# Designing a minibinder against a dipteran thioesterase domain

The target was a thioesterase domain-containing protein from Diptera, possibly one domain of a longer chain.

Target sequence: MASTKKGLDFVKQVADYLTKGKSFDRVTQMIKITSGGDGRCVGEFTVAEEHLNRMGSLHGGLTATILDNVTTYALMSKGSHPGVTSSLNVSYLTGAKPGDVVEVDANTVRAGRKMAYIECVLRRKSDGKVIATGGQTKFVDLES

Starting binder, 64 residues: MKLNLNEKLKELDEEDAEFLRSVLRYLFPDEIAKAEAAGEDGAEVDFSEPFFEFFMSMRKDFKQ

The two are predicted to dock like this:
Amino acid sequence: MASTKKGLDFVKQVADYLTKGKSFDRVTQMIKITSGGDGRCVGEFTVAEEHLNRMGSLHGGLTATILDNVTTYALMSKGSHPGVTSSLNVSYLTGAKPGDVVEVDANTVRAGRKMAYIECVLRRKSDGKVIATGGQTKFVDLES
Amino acid sequence: MKLNLNEKLKELDEEDAEFLRSVLRYLFPDEIAKAEAAGEDGAEVDFSEPFFEFFMSMRKDFKQ
Repeated sequence: MASTKKGLDFVKQVADYLTKGKSFDRVTQMIKITSGGDGRCVGEFTVAEEHLNRMGSLHGGLTATILDNVTTYALMSKGSHPGVTSSLNVSYLTGAKPGDVVEVDANTVRAGRKMAYIECVLRRKSDGKVIATGGQTKFVDLES
Repeated sequence: MKLNLNEKLKELDEEDAEFLRSVLRYLFPDEIAKAEAAGEDGAEVDFSEPFFEFFMSMRKDFKQ
């Protein structure tokens, strides 16, 4: 899957537009987009104290929000409407700790006129271990 | 750099204009809400023209 400069620049701009404001999406602003275009978006971030649940691991709700946002960036990189979430599914496999670098890799599996499905995997970069995996189904025909 | 959204939408056929209007409400909700509240016919947004052109190019391919 090839990242292009235009594809990467596009998903970076989408992420900037969505996370600069005061909406809840700002909680994913720490993600550095490293690849993008043609239905794919890859980003990464370092787990920090503010990302933790009360047990000291990456918060599952934050993980779900990351998946929601990054799958949407991936979808838009195919020229689709960002849509609205119909379902969001996350399986949590391994906790991530402060200092871990987490790669978020989203790929559009299907993008139709009305519906889209995008899958996403979060991996710890140091050892490749899957932290979480899932996907999002979106309604994408939301004109006016 | 700021662009007038109403002027960009006028460059498109009706179907593409409706699509883009909906996407732009997603990307720039505050700017659009402010323009509507002031009774203005379009919003000024910090919107890259290359971004716009690239996105609409991808939409053309997506529709095919």

The site on the target combined a largely hydrophobic helical surface (F10, V14, Y17, L18 and M76) with a loop running from G79 to P82. The binder initially covered it with helix 2, carrying F19, V23, Y26 and L27, and helix 4, carrying F51, F54, F55, M58 and F62. All structures and outcomes here were computed, and none was checked by experiment.

Step 1. The substitutions E18F and F51I came out behind the starting design in the prediction. Binder E18 had sat near the like charge of target E143, while F51 had rested against target F10, Q13, V14 and Y17. The variant could not be placed reliably, so its contacts were unknown. Losing the ring at 51 may have cost more than removing the repulsion gained. Neither change was kept.

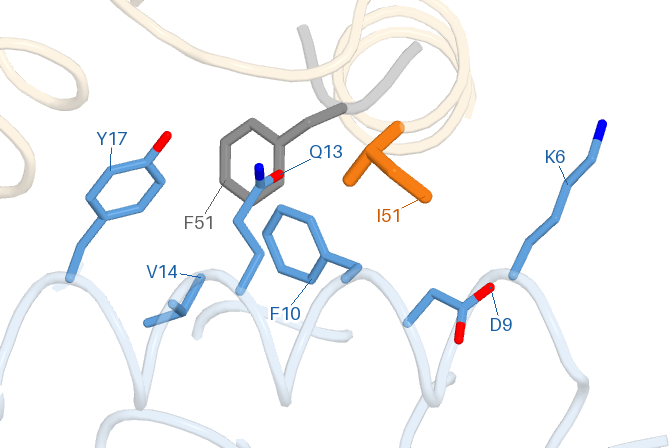
F51I near target F10, Q13, V14 and Y17, with the old side chain gray, the new one orange and target residues blue. Here and below, any dashes link polar atoms that lie close in one sampled model; only those that persist from model to model count as bonds in the text.

Step 2. With F28L, F54T and M58F, predicted binding was stronger, and this became the best design so far. The binder shifted, and in helix 4 the new F58 lay against target G7, F10 and S77, while the smaller T54 met target D9, F10 and Q13. Loop residue 28 lost its contact with target Y17. Glycine leaves room for a flat ring to approach a helix, and position 58 may have presented that ring to target G7 better than 54 had, although no substitution was tested alone.

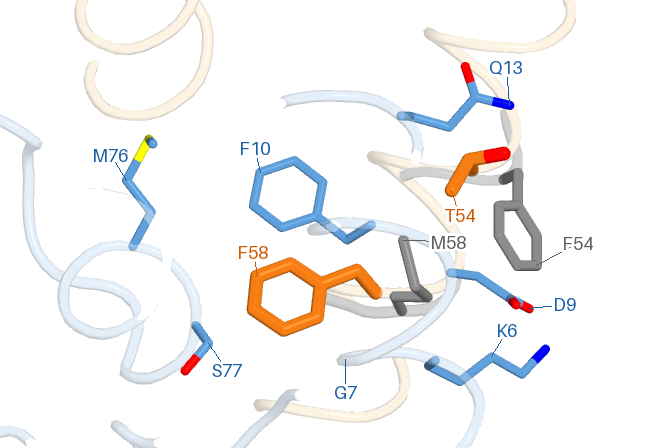
M58F and F54T near target G7, D9, F10, Q13 and S77, with the old binder laid onto the new pose.

Step 3. S22V, V23W and F58L were predicted to be very damaging and were discarded. In helix 2, V22 added a contact with target P82, and W23 reached into the target loop, hydrogen bonding to its S80 backbone. However, L58 kept only target F10, and binder F19 lost target F10 and G79. The bulky tryptophan may have displaced its neighbour while leucine left the surface at target G7 and S77 uncovered.

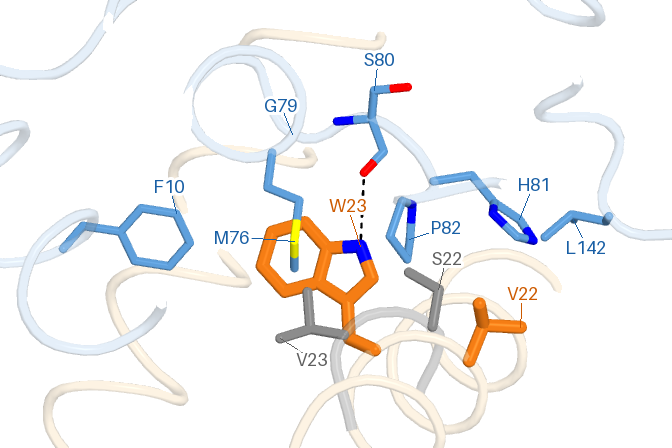
V23W and S22V beside target F10, M76 and the loop from G79 to P82.

Step 4. S57T was predicted to be tolerated, with no clear gain, so serine stayed. This helix 4 position exchanged a hydrogen bond to target K6 for packing against it. Lysine offers both polar groups and a hydrocarbon stem, and the two contacts seemed to be of similar value.

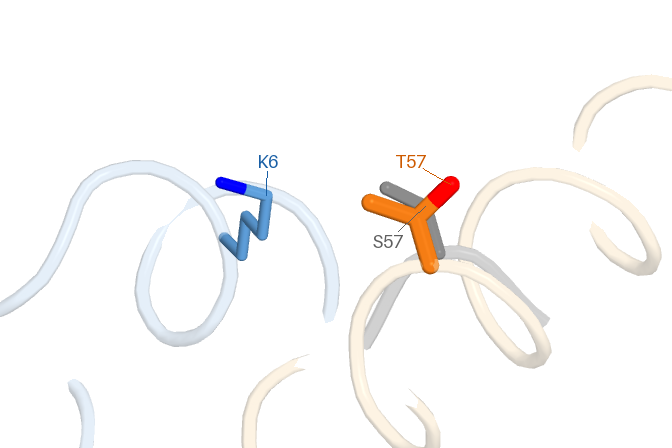
S57T next to target K6.

Step 5. E18R with F55A gave weaker predicted binding and was dropped. Binder R18 only grazed target H81 and L142, adding little to what glutamate had done. A55 still touched target F10, but binder F19 lost target H81. Alanine buries much less surface than phenylalanine, so looser packing was one plausible cause.

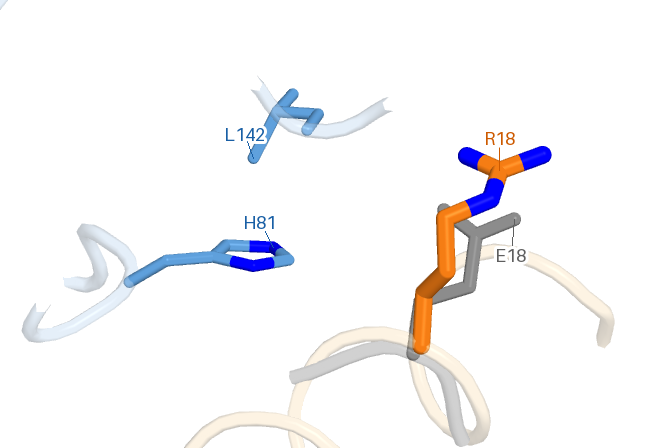
E18R near target H81 and L142.

Step 6. The variant carrying F51Y and F62S was expected to be a weaker binder and was set aside. Y51 kept target Q13 and Y17 and added a hydrogen bond to target D16. Near the end of helix 4, S62 merely brushed target G79, where phenylalanine had covered both K78 and G79. The new bond apparently did not make up for the lost packing.

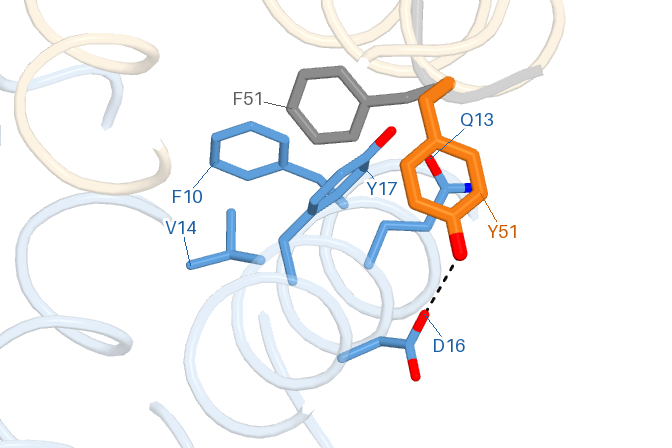
F51Y among target Q13, D16 and Y17.

Step 7. Y26W, F58H and R59V came out far behind in the prediction, and none was retained. W26 met the same target residues as tyrosine (L18, T72, M76 and P82), and V59 settled against target G79. The smaller, more polar H58 lost target G7 and S77, and binder F19 lost much of its packing. The resemblance to step 3 suggested a cost from replacing F58, crowding helix 2, or both.

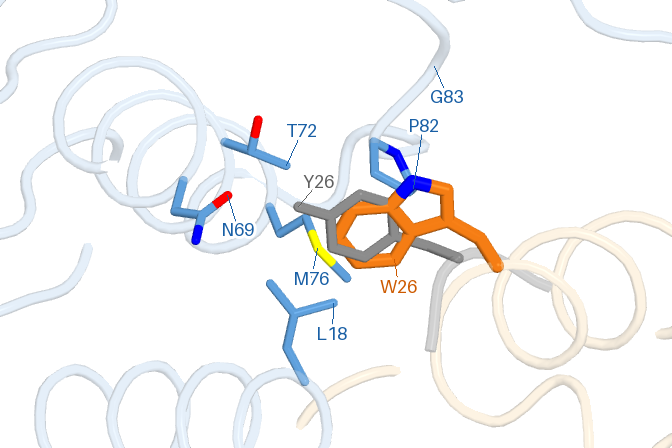
Y26W beside target L18, T72, M76 and P82.

Step 8. L27F, F55Y and F62K left predicted binding about the same and were not adopted. F27 additionally reached target M76, Y55 hydrogen bonded to the backbone of target S80, and K62 left target K78 and G79 to bond with the backbone of target A111. Meanwhile, binder F19 lost target F10, G79 and S80. Y55 now touched all of these, so it may simply have taken over that role.

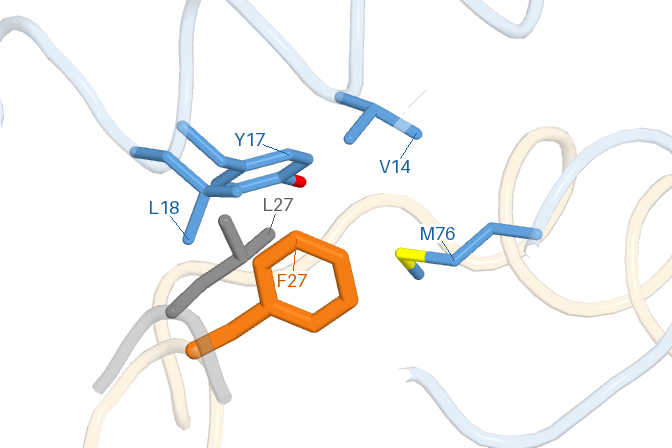
L27F against target V14, Y17, L18 and M76.

Step 9. Predicted binding was much weaker with F19L, F58M and D61E, which were rejected. The binder moved, leaving L19 on target H81 and L142, away from target F10, G79 and S80. M58 lost target G7, and E61 lacked the contact that aspartate had made with target K6. Removing the ring at 58 was again a suspect, but all three positions had lost contacts.

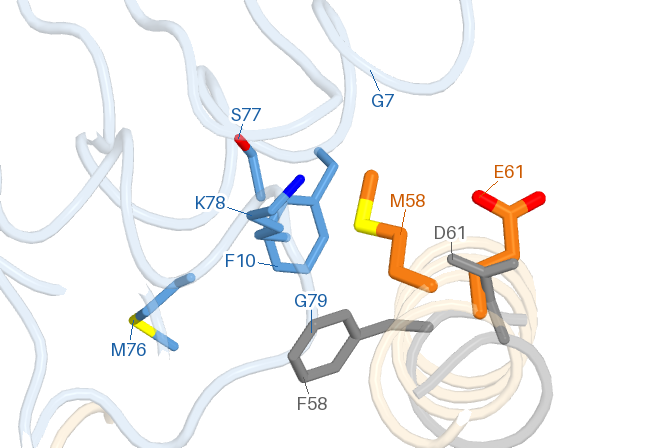
F58M and D61E with target G7, F10 and S77, the old binder superimposed on the new pose.

Step 10. F19S, L27M and T54V were predicted to be damaging, so the best design so far stood. In a shifted pose, S19 hydrogen bonded to target H81 in place of the ring's broad packing. M27 lost target L18, V54 traded target D9 and Q13 for K6, and binder S48 lost its hydrogen bonds to target Y17. A salt bridge between binder E15 and target R113 returned but seemingly could not offset these losses.

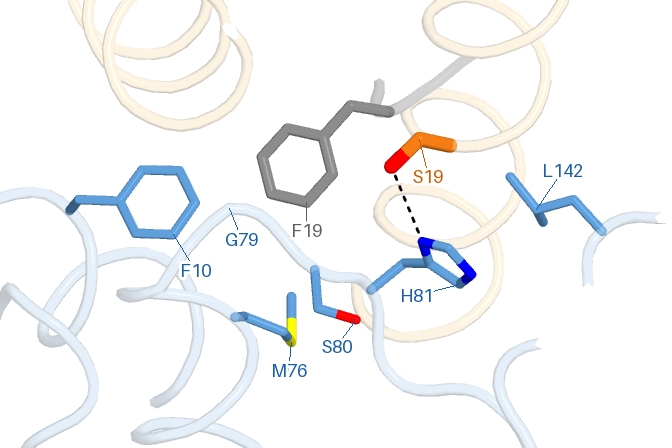
F19S near target F10, G79, S80 and H81.

Step 11. Y26F, S57A and F62L came out ahead in the prediction and were carried forward. F26 kept target L18, T72, M76 and P82, a mostly nonpolar patch that plausibly suited a ring without a hydroxyl. A57 rested against target K6 instead of hydrogen bonding to it, and L62 retained target K78. Elsewhere, binder S22 regained a hydrogen bond to target H81, and F58 reached target G79. The credit belonged to the set as a whole.

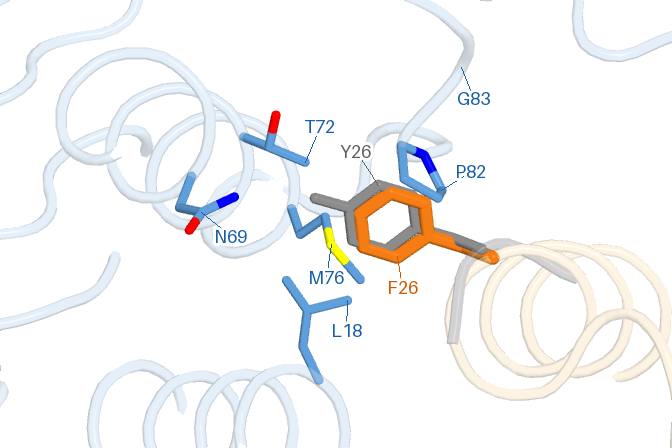
Y26F beside target L18, T72, M76 and P82.

Step 12. The combination of F19L, K34E and R59M finished level in the prediction and was not kept. L19 held target G79 and H81 but gave up F10 and S80. Binder position 34, in helix 3, made no lasting contact with either charge, and M59 lost arginine's glancing touch on target G79. The lost contacts appeared either dispensable or balanced by other effects.

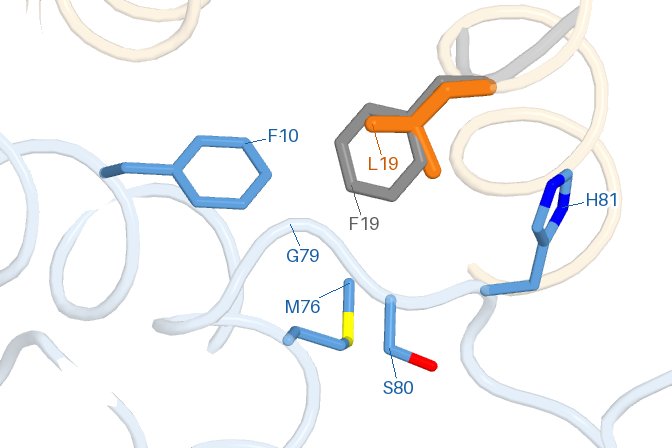
F19L with target F10, G79, S80 and H81.

Step 13. E18H, F19Q and F58N were expected to make a far weaker binder and were discarded. The pose changed, with H18 and N58 hydrogen bonding to the backbones of target L142 and S77, respectively. Q19 only skimmed target H81, and the packing of both phenylalanines was gone, as was that of binder V23 on target F10 and M76. Polar amides are costly to strip of water and were probably poor partners for this surface.

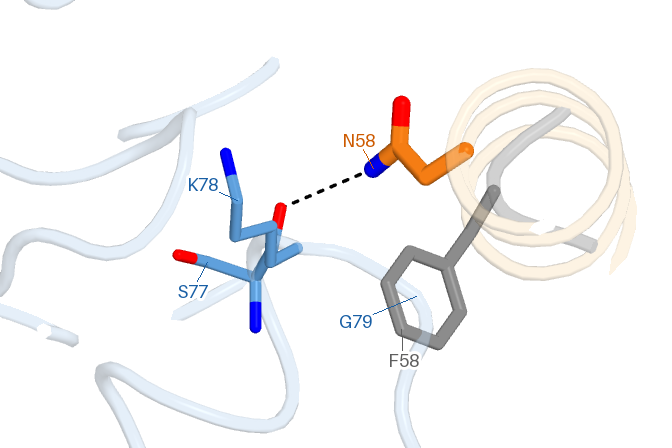
F58N near target S77, K78 and G79, with the old binder overlaid on the new pose.

Step 14. With S48W, F55Y and A57Q, the design fell far behind in the prediction and went no further. Loop residue S48 had hydrogen bonded to target Y17 through both backbone and side chain, whereas W48 only leaned against it. Position 55 still just grazed target F10, and 57 still met target K6. The lost hydrogen bonds were therefore the likeliest explanation, though S48W was not tested separately.

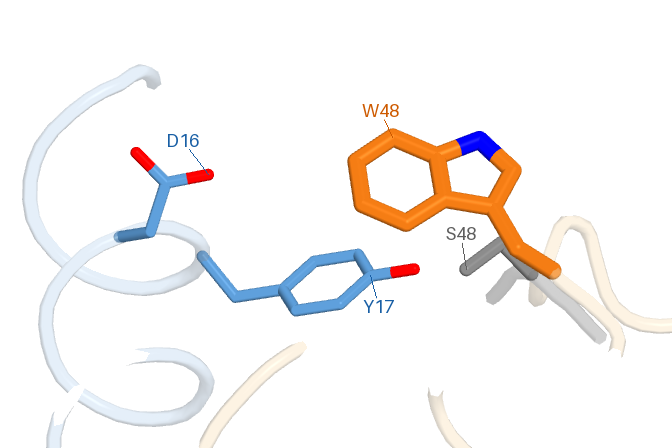
S48W beside target D16 and Y17.

Step 15. F19L alone was predicted to be advantageous and joined the best design so far. As in step 12, leucine kept target G79 and H81 and released F10 and S80. The contacts did not explain the gain, though a smaller hydrophobic side chain may have fitted the loop more easily. The result suggested that accompanying substitutions had masked its benefit in step 12.

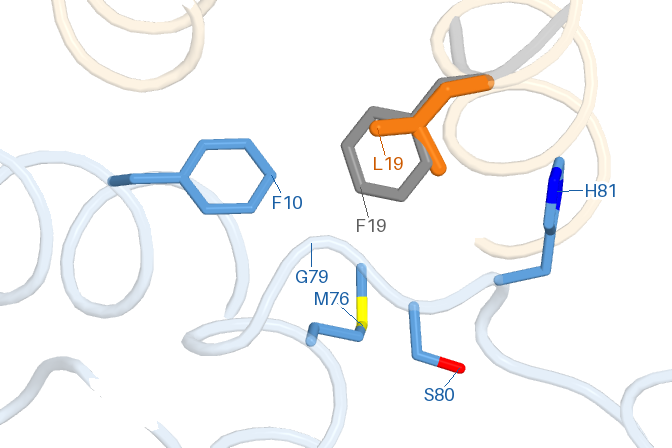
F19L near target F10, M76, G79 and H81.

Step 16. P50E and D61E strengthened predicted binding, and both were kept. Proline had scarcely reached target Q13, but E50 hydrogen bonded to it. E61 preserved the packing on target K6 and added hydrogen bonds to that residue's backbone and to target T4. Glutamate's reach and its preference for helices may both have helped helix 4 engage the polar rim of the site.

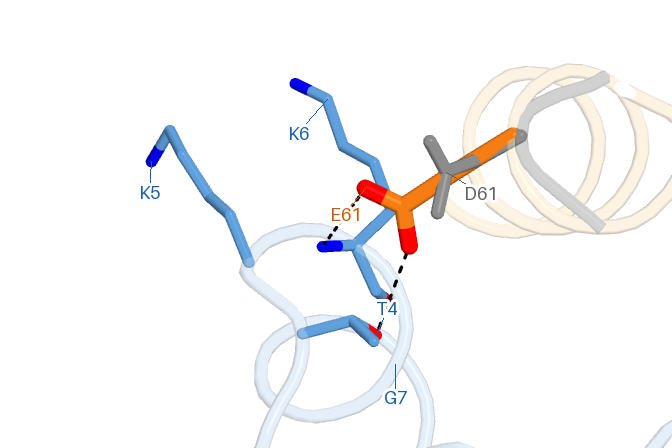
D61E beside target T4, K5, K6 and G7.

Step 17. D13S, E31Q and R59M were predicted to be tolerated, with no clear advantage, and were left out. Binder positions 13, in a loop, and 31, in helix 3, had no persistent target contact before or after. M59 lost only a marginal touch on target G79. Removing these peripheral charges seemed to matter little.

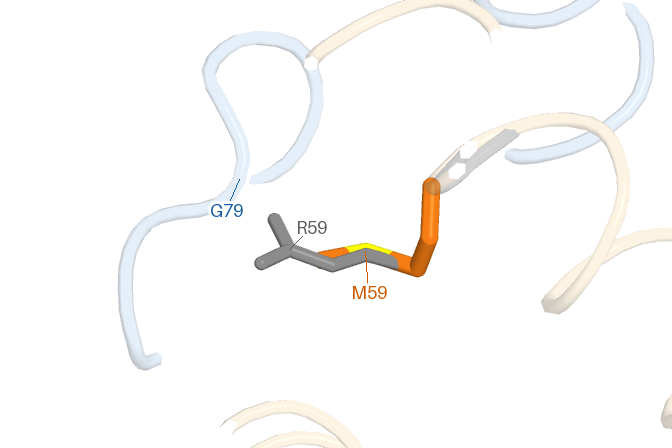
R59M near target G79.

The best design overall came from step 16 and carried F19L, Y26F, F28L, P50E, F54T, S57A, M58F, D61E and F62L. It came out far ahead of the start in the prediction, with a confidently modelled interface.

Final sequence: MKLNLNEKLKELDEEDAELLRSVLRFLLPDEIAKAEAAGEDGAEVDFSEEFFETFMAFRKELKQ

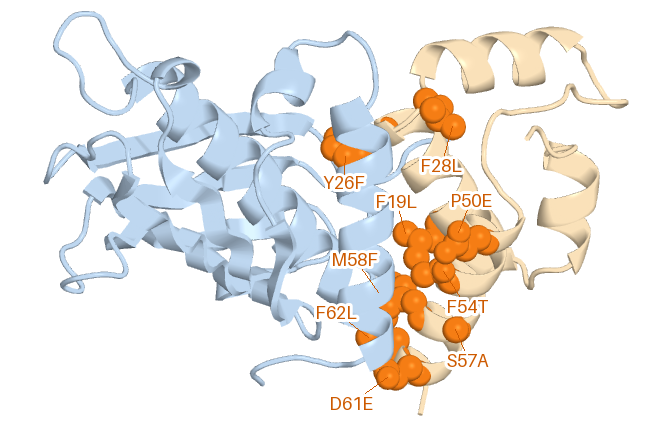
The final complex, with the target pale blue, the binder pale orange and side chains that differ from the start as orange spheres.

Against this target, the predictions favored a hydrophobic centre built from two helices. On helix 4, binder F58 covered the surface around target G7, F10 and S77, and F51 lay against target F10, Q13 and Y17. Every variant that replaced F58 fell far behind, although each carried other substitutions too. On helix 2, the favored side chains were nonpolar: leucine at 19 against the target loop, valine at 23 and phenylalanine at 26 over target M76 and P82, and leucine at 27 on target V14, Y17 and L18.

Around that centre, the predictions favored well-placed hydrogen bonds, from binder S22 to target H81, S48 to target Y17, E50 to target Q13, and E61 to target T4 and K6. They disfavored combinations that put polar residues at binder positions 19 or 58, tryptophan at 23, 26 or 48, or very small side chains at 55 or 62. Added hydrogen bonds accompanied stronger predicted binding only when the central hydrophobic packing was preserved.